# Editing a minibinder against RNA 2',3'-cyclic phosphodiesterase

The target is RNA 2',3'-cyclic phosphodiesterase from unclassified Candidatus Altiarchaeales.

Target sequence: MVSMVRAFIAIPCPEELKKNMLEIQRAINKLGKMKLVEPENIHLTLKFLGYVEDNKLNKLIDALNFISENRKFEISLRGIGAFPGPGYVRVIWVGVDKGSDKIMIIQRGIDEKLSSHGFEKDKRFHPHFTLARVRSVDKQQIRRFLREKETLEFGSFEVTEINLMESKLSPGGPIYSIIHTFELS

Starting binder: MYLTKEERVKIFEKYIKKAKDEPEKRKENLLIALGKIINLLNENQEEKKVYDPLDEAEELELETVAAKTPEGLKKLVKKIEKLIEKIKK

Predicted starting complex, target first:
């Protein structure tokens, strides 16, 4: 039996912005039944890899070292949105305004590099920080909430690193740990 | 280039066939297939679905992670095959 790692690549959310995220998460929680993302787990996923054999992690890390060639850059967090959309809300998220195109470029590079390593490209990538998964919600209340928060500002920060993460599924929710950090230049 | 839905489904089926053929790697191949299924479903969520296959895929992922017996894994092969057939529609 080969050991498997449930892996993803992500930009971490800095501690100083987590208070803003907590405040909006409390408002979201009042709209219905929600599974809120724990503050320590808030992040921007660049690519979900699924399950990777443990003995292939070093080769994966080597393939991804080009990430560190990117310079540090600023992003701004703005607006509350939903997937798939306001008519059916499964996920509630905070978007990226400034720096979004840089994130798109980095994600495309990761997609391109990994397409030859058995990881399909994501044609619908959208930079976002997930705040909650919806179990039930009133459609009018959630549509009003999304409309009211469409341009809400959550601050900005400099992206200095991108992490290869492990996700372990557990009854209490996923437990994340860092497999490798790619420091930006 | 981006793969079509049909090309992505063929990849799921490839890993299901490996899971059937290789008992000692059955769990691993099912998890690989489920990870790829979940990725496709996240890309293609639609607002007006009465049935959401993403919920079923995530439940099957949890079941597969927790599975401890060959018999349980054989049942999961069949359940995941049924999910794939629903996705093809």
């Amino acid at each position: 039996m080969v050991s498997m790692v449930r892996a993803f690549i992500a930009i971490p959310c800095p501690e100083e912005l987590k208070k803003n995220m907590l405040e909006i998460q409390r408002a979201i929680n009042k709209l219905g039944k929600m599974k809120l993302v724990e503050p320590e787990n808030i992040h921007l996923t660049l690519k979900f890899l699924g399950y990777v054999e443990d003995n292939k992690l070093n080769k994966l890390i080597d393939a991804l070292n080009f990430i560190s060639e990117n310079r540090k850059f600023e992003i701004s967090l703005r607006g509350i949105g939903a997937f798939p959309g306001p008519g059916y809300v499964r996920v509630i998220w905070v978007g990226v305004d400034k720096g979004s195109d840089k994130i798109m470029i980095i994600q495309r590079g990761i997609d391109e590099k990994l397409s030859s390593h058995g990881f399909e490209k994501d044609k619908r990538f959208h930079p976002h920080f997930t705040l909650a998964r919806v179990r039930s919600v009133d459609k009018q209340q959630i549509r009003r909430f999304l409309r009211e928060k469409e341009t809400l500002e959550f601050g900005s920060f400099e992206v200095t690193e991108i992490n290869l993460m492990e996700s372990k599924l557990s009854p209490g929710g996923p437990i994340y740990s860092i497999i490798h950090t790619f420091e930006l230049s | 280039m981006y793969l079509t839905k049909e090309e992505r489904v063929k990849i799921f089926e490839k890993y299901i066939k490996k899971a059937k053929d290789e008992p000692e790697k059955r769990k691993e191949n099912l998890l690989i297939a489920l990870g790829k299924i979940i990725n496709l479903l996240n890309e293609n969520q639609e607002e007006k679905k009465v049935y959401d296959p993403l919920d079923e895929a995530e439940e099957l992922e949890l079941e597969t992670v927790a599975a401890k017996t060959p018999e349980g894994l054989k049942k999961l092969v069949k359940k995941i095959e049924k999910l794939i057939e629903k996705i093809k529609k």

All structures and binding effects described here are computed predictions, not measurements.

## Helices 2 and 3

What happens when E46K reverses a charge in the binder's helix 2?

Prediction: A gain, and this mutant becomes the current lead. Glutamate and lysine alike only graze target P84 and Y88, while binder E28 loses a hydrogen bond to the backbone of target V2. These contacts do not explain the improvement.

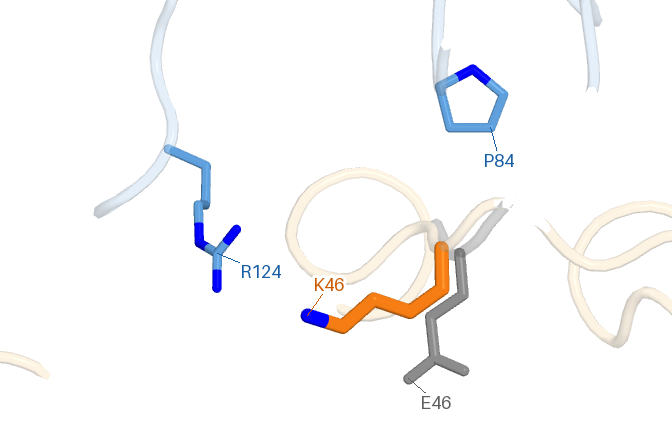
E46K beside target P84 and R124, with the old side chain gray, the new one orange and target residues blue. These views use one predicted model apiece and draw its polar contacts as dashes; the description keeps to bonds found in a majority of the models.

Suppose we put another lysine in helix 3, E58K, along with K48L in the preceding loop?

Prediction: The loss is large, and neither edit is kept. Binder position 48 skims target Y88 either way. E58, however, forms a salt bridge with target R90, whereas K58 sits near the positive charge of target R133. Repulsion is a plausible cause, though the edits are not tested separately.

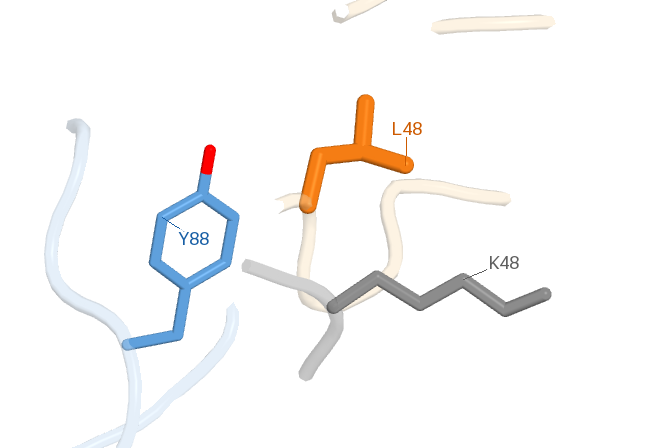
K48L beside target Y88.

How does lysine fare earlier in helix 2, as L31K?

Prediction: This mutant suffers a large loss. In the current lead, L31 rests against the ring of target Y51; with lysine, no reliable bound arrangement emerges. Covering an aromatic surface probably suits leucine better than a charged side chain that prefers water.

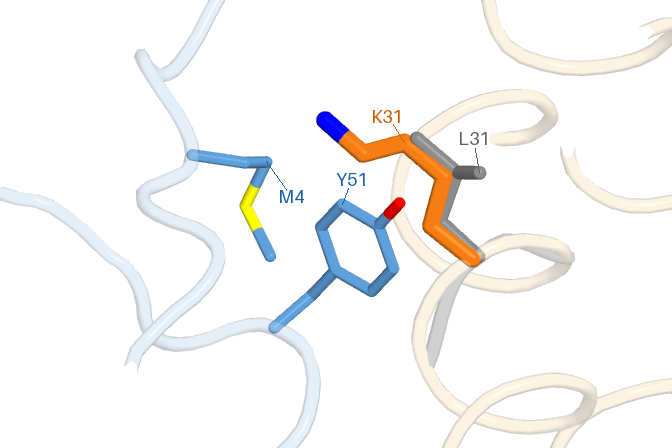
L31K overlaid on the earlier design's pose, with target M4 and Y51.

And if K36A takes a lysine out of the same helix?

Prediction: Again a large loss, with the binder's placement uncertain. K36 lies against target E120, forms a salt bridge with it and hydrogen-bonds to the backbone of target G118. Alanine lacks both the reach and the charge, which likely explains the result.

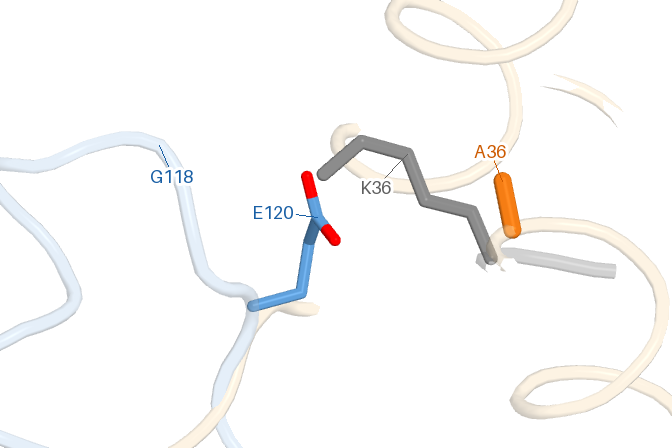
K36A overlaid on the earlier design's pose, with target G118 and E120.

What about trimming a leucine in helix 3, with L54A?

Prediction: A large loss follows, and the current lead stands. L54 leans on target R90, and the mutant has no dependable pose. The missing bulk could matter at that contact or within the binder's own fold; the contacts cannot tell us which.

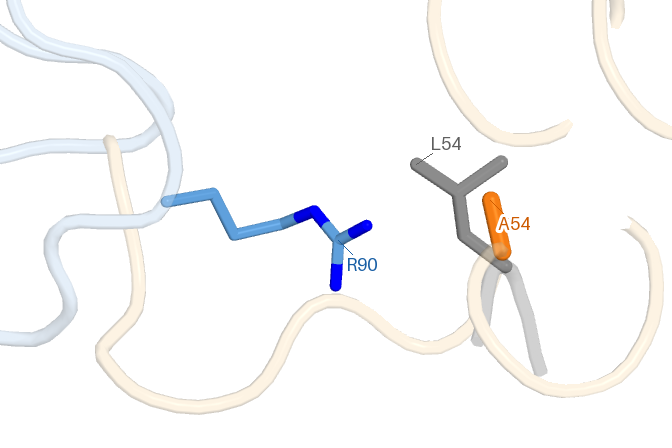
L54A overlaid on the earlier design's pose, with target R90.

## The N-terminal region and its neighbouring helices

What do two isoleucines do, Y2I in the N-terminal loop and L62I in helix 3?

Prediction: Together they bring a large loss. In the current lead, Y2 lies along target K121 and K123, and L62 meets target L169. The mutant cannot be placed with confidence. Isoleucine is hydrophobic too, but it has no ring and branches close to the backbone, so shape may matter at either site.

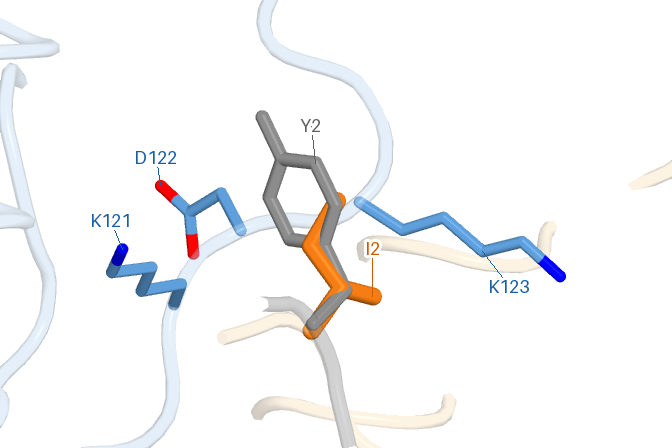
Y2I with target K121, D122 and K123.

How about two modest edits, R8K in helix 1 and E47Q in helix 2?

Prediction: The result is a large loss, with no trustworthy pose. Before the edits, R8 touches target E120 and E47 touches target G85. Lysine preserves the charge of one and glutamine the approximate size of the other, so these contacts offer little explanation.

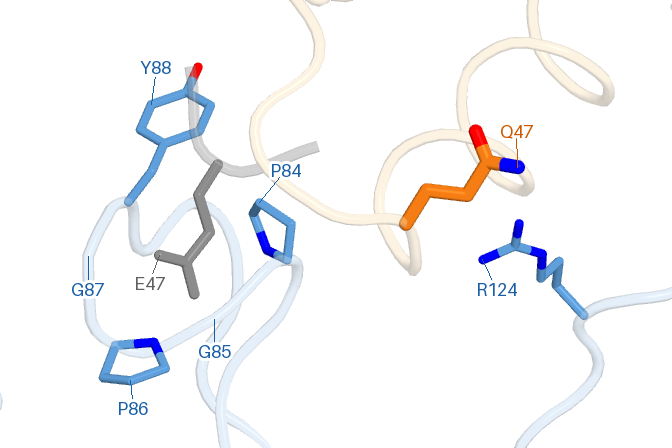
E47Q overlaid on the earlier design's pose, with target P84 through Y88 and R124.

Now replace two acids, using E28Y in helix 2 and E61V in helix 3. Which way does it go?

Prediction: Toward a large loss, leaving the bound arrangement unresolved. E28 rests on target M4. E61 forms a salt bridge with target R6, hydrogen-bonds to target Y51 and fits against both Y51 and L169. Valine cannot make those polar bonds, although the bulky tyrosine may share responsibility.

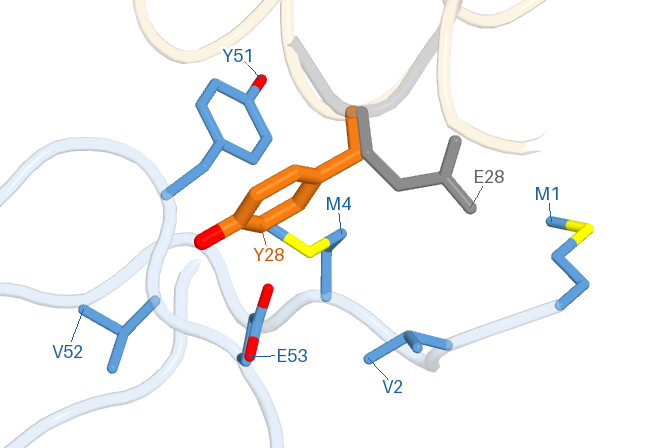
E28Y overlaid on the earlier design's pose, with target residues including V2, M4 and Y51.

What if R8E reverses a charge in helix 1 while D52F adds a ring to the loop before helix 3?

Prediction: A large gain makes this mutant the current lead, with both edits joining E46K. Binder position 8 leaves target E120 and finds no steady partner. F52 rests on target R90, replacing aspartate's salt bridge there and giving up its hydrogen bond to target Y88.

The binder also shifts: its L3 reaches target E120, its N39 trades a hydrogen bond to the backbone of target F48 for one to D122, and its E43 bonds to the backbone of target K123. Binder Q45 and L54 leave target P84 and R90, respectively. The new seating may be the benefit, but neither edit can be credited alone.

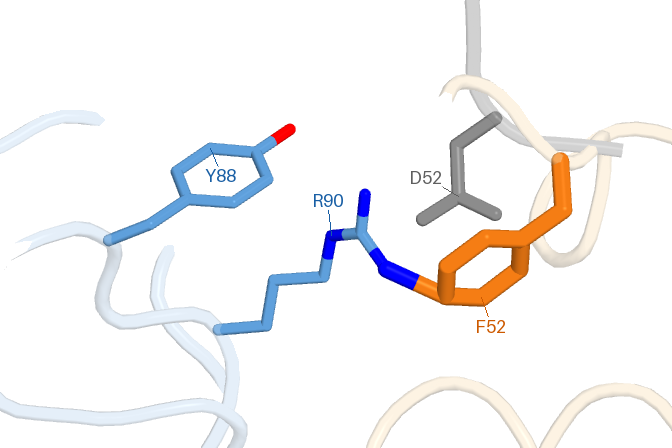
D52F with target Y88 and R90.

## The target strands around Y51

Does another swap of acid for phenylalanine, E61F in helix 3, help or hurt?

Prediction: It produces a large loss, and no convincing pose remains. A ring might still cover target Y51 and L169, but it cannot replace glutamate's salt bridge to target R6 or hydrogen bond to Y51. This single edit suggests that the site favors glutamate's polar tip.

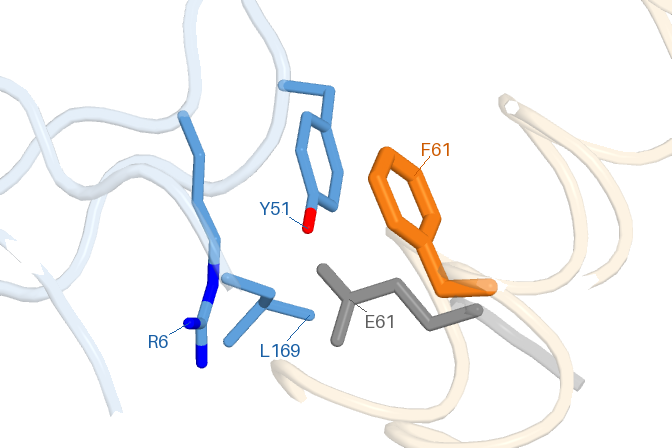
E61F with target R6, Y51 and L169.

What comes of placing two tyrosines in helix 2, G35Y and N39Y?

Prediction: Another large loss, with the binder's position in doubt. G35 lies just within reach of target F48, G50 and Y51, while N39 touches F48 and hydrogen-bonds to target D122. Two large rings a helical turn apart may crowd this close approach.

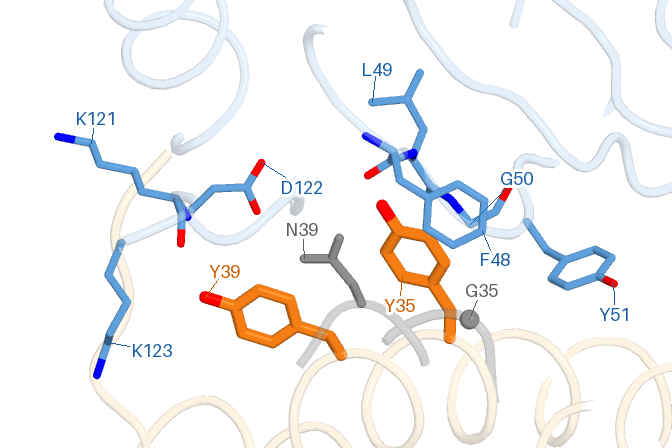
G35Y and N39Y overlaid on the earlier design's pose, with target F48 through Y51 and K121 through K123.

## The N-termini of both chains

Suppose Y2F removes a hydroxyl from the binder's N-terminal loop and E28A shortens a side chain in helix 2?

Prediction: The pair yields a gain and is carried into the current lead. F2 keeps tyrosine's contacts with target K121, D122 and K123, and A28 still meets target M4. Binder K25 now reaches target V2, and binder Q45 touches and hydrogen-bonds to target R90 as binder F52 leaves it. Since the edited positions keep their partners, the benefit may be indirect.

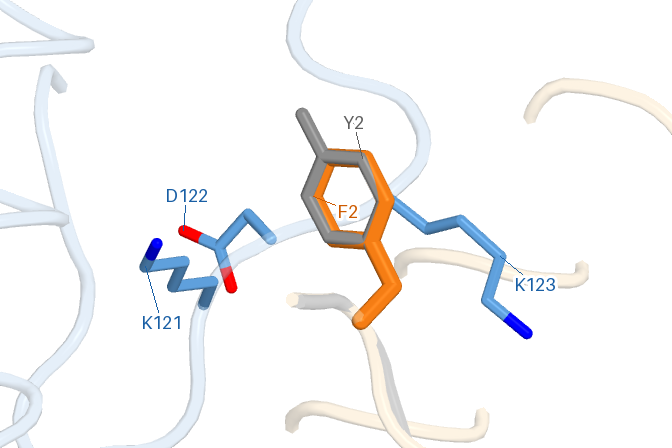
Y2F with target K121, D122 and K123.

How does the design respond to more hydrophobic side chains, A28L in helix 2 and K25I in the loop before it?

Prediction: With a large loss. K25 and A28 touch target V2 and M4, respectively, and both partners are hydrophobic, yet the mutant has no credible pose. Branched side chains may fit poorly here, though either edit could be responsible.

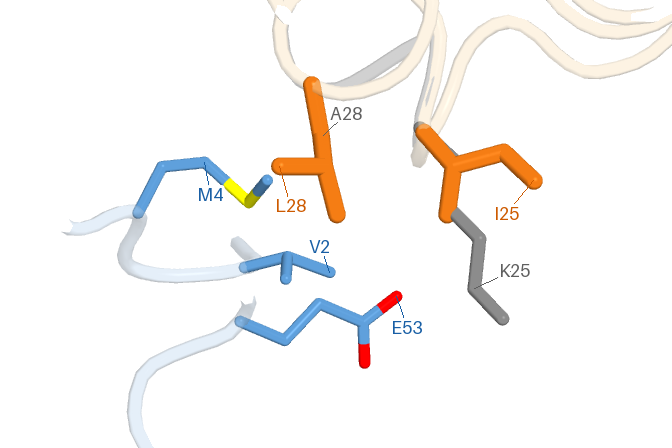
A28L and K25I overlaid on the earlier design's pose, with target V2, M4 and E53.

## Helix 2 and the binder's loops

What if two lysines become other long residues, K36M in helix 2 and K49R in the following loop?

Prediction: The mutant shows a large loss. M36 holds neither of lysine's target partners, G118 and E120, and R49 only brushes target Y88, where K49 sat closely. Binder I11 also loses target E120, and binder N39 its hydrogen bond to target D122. Taken with K36A, this points toward a need for lysine's charged tip, although K49R may contribute.

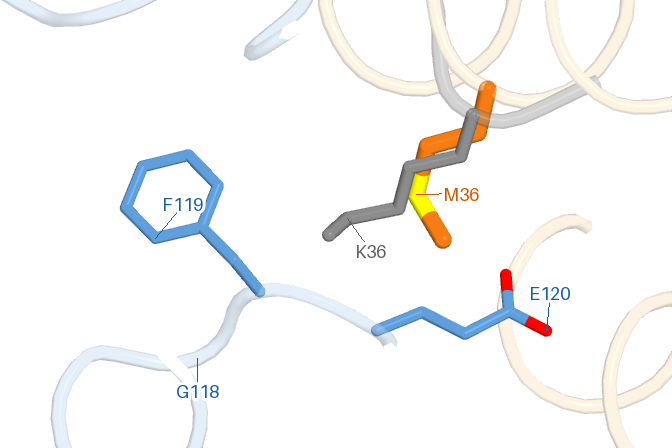
K36M with target G118, F119 and E120.

What does a small enlargement in helix 2, A28V, do on its own?

Prediction: It causes a loss, so alanine stays. V28 still touches target M4, but binder K25 loses target V2 and binder K49 loses target Y88. Branching next to the backbone may nudge the binder aside, and valine also favors helices less than alanine does.

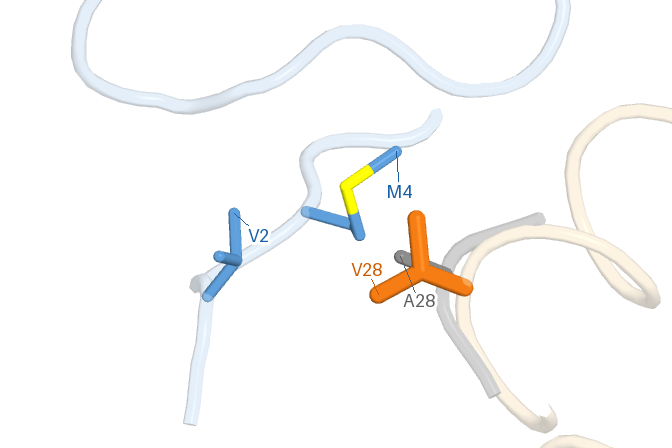
A28V with target V2 and M4.

Consider adding two acids, N44D in helix 2 and K49E in the following loop. What would you expect?

Prediction: Essentially no change, and the current lead is retained. D44 turns asparagine's hydrogen bond with target R124 into a salt bridge, while E49 lies against target Y88 as lysine did. The contacts may be of similar value, or the two effects may cancel.

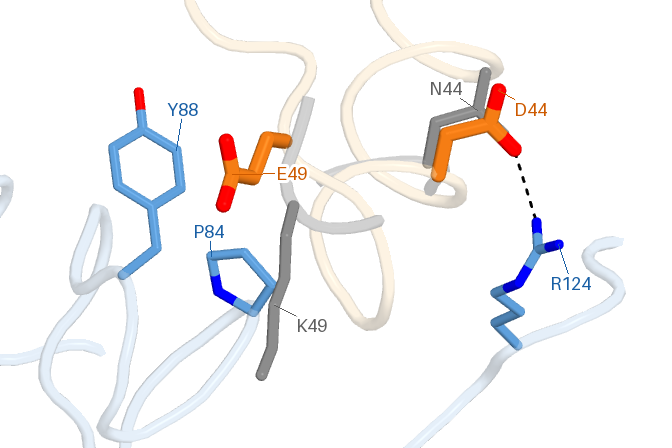
K49E and N44D with target P84, Y88 and R124.

And if the acids are L3D in the N-terminal loop and Q45E in helix 2?

Prediction: Here the outcome is a loss. E45 replaces glutamine's hydrogen bond to target R90 with salt bridges to R90 and R133. But D3 gives up leucine's contact with target E120 and its backbone hydrogen bond to target K123, and binder F2 comes away from target K121 through K123. Releasing this loop probably outweighs the new charge pairs.

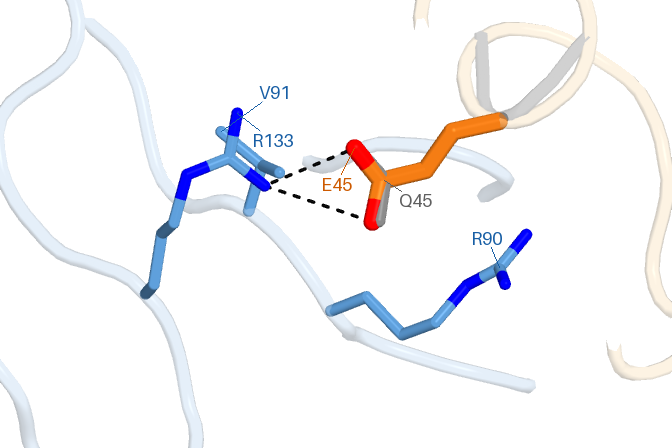
Q45E with target R90, V91 and R133.

## The whole interface

The best design carries Y2F, R8E, E28A, E46K and D52F. It shows a large predicted gain over the start and has a confidently modelled interface.

Final binder: MFLTKEEEVKIFEKYIKKAKDEPEKRKANLLIALGKIINLLNENQKEKKVYFPLDEAEELELETVAAKTPEGLKKLVKKIEKLIEKIKK

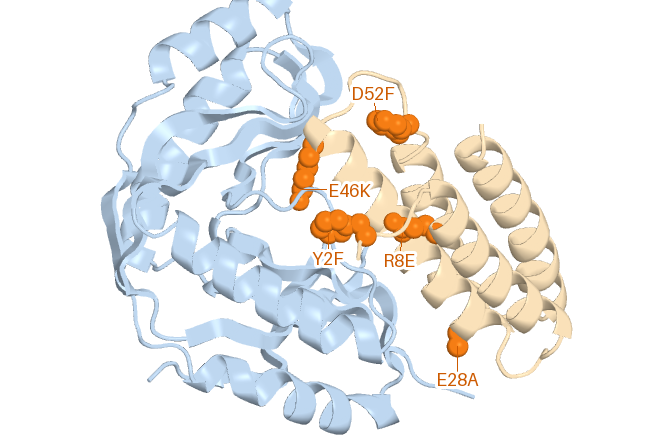
The final complex, with the target pale blue, the binder pale orange and side chains that differ from the start as orange spheres.

The predictions favor two charged anchors on the binder: K36, facing target E120 and the G118 backbone, and E61, facing target R6 and Y51. They also favor hydrophobic L31 against target Y51. Single edits support all three choices. Leucine is preferred to alanine at binder position 54 too, although its target contact does not persist.

Around these anchors, the favored binder lays aromatic F2 and hydrophobic L3 along target E120 through K123, sets small A28 against target M4, and puts L62 against target L169. Its N39 and Q45 hydrogen-bond to target D122 and R90, while E43, N44, K46 and E47 gather around target R124. Most of these choices rest on paired edits or modelled contacts, so they are less certain.

The predictions disfavor neutralizing either anchor or putting lysine at binder position 31. More tentatively, they disfavor branched or aromatic residues at 28, large rings at 35 and 39, positive charge at 58 and an acid at 3. They favor keeping the binder closely seated over simply adding salt bridges.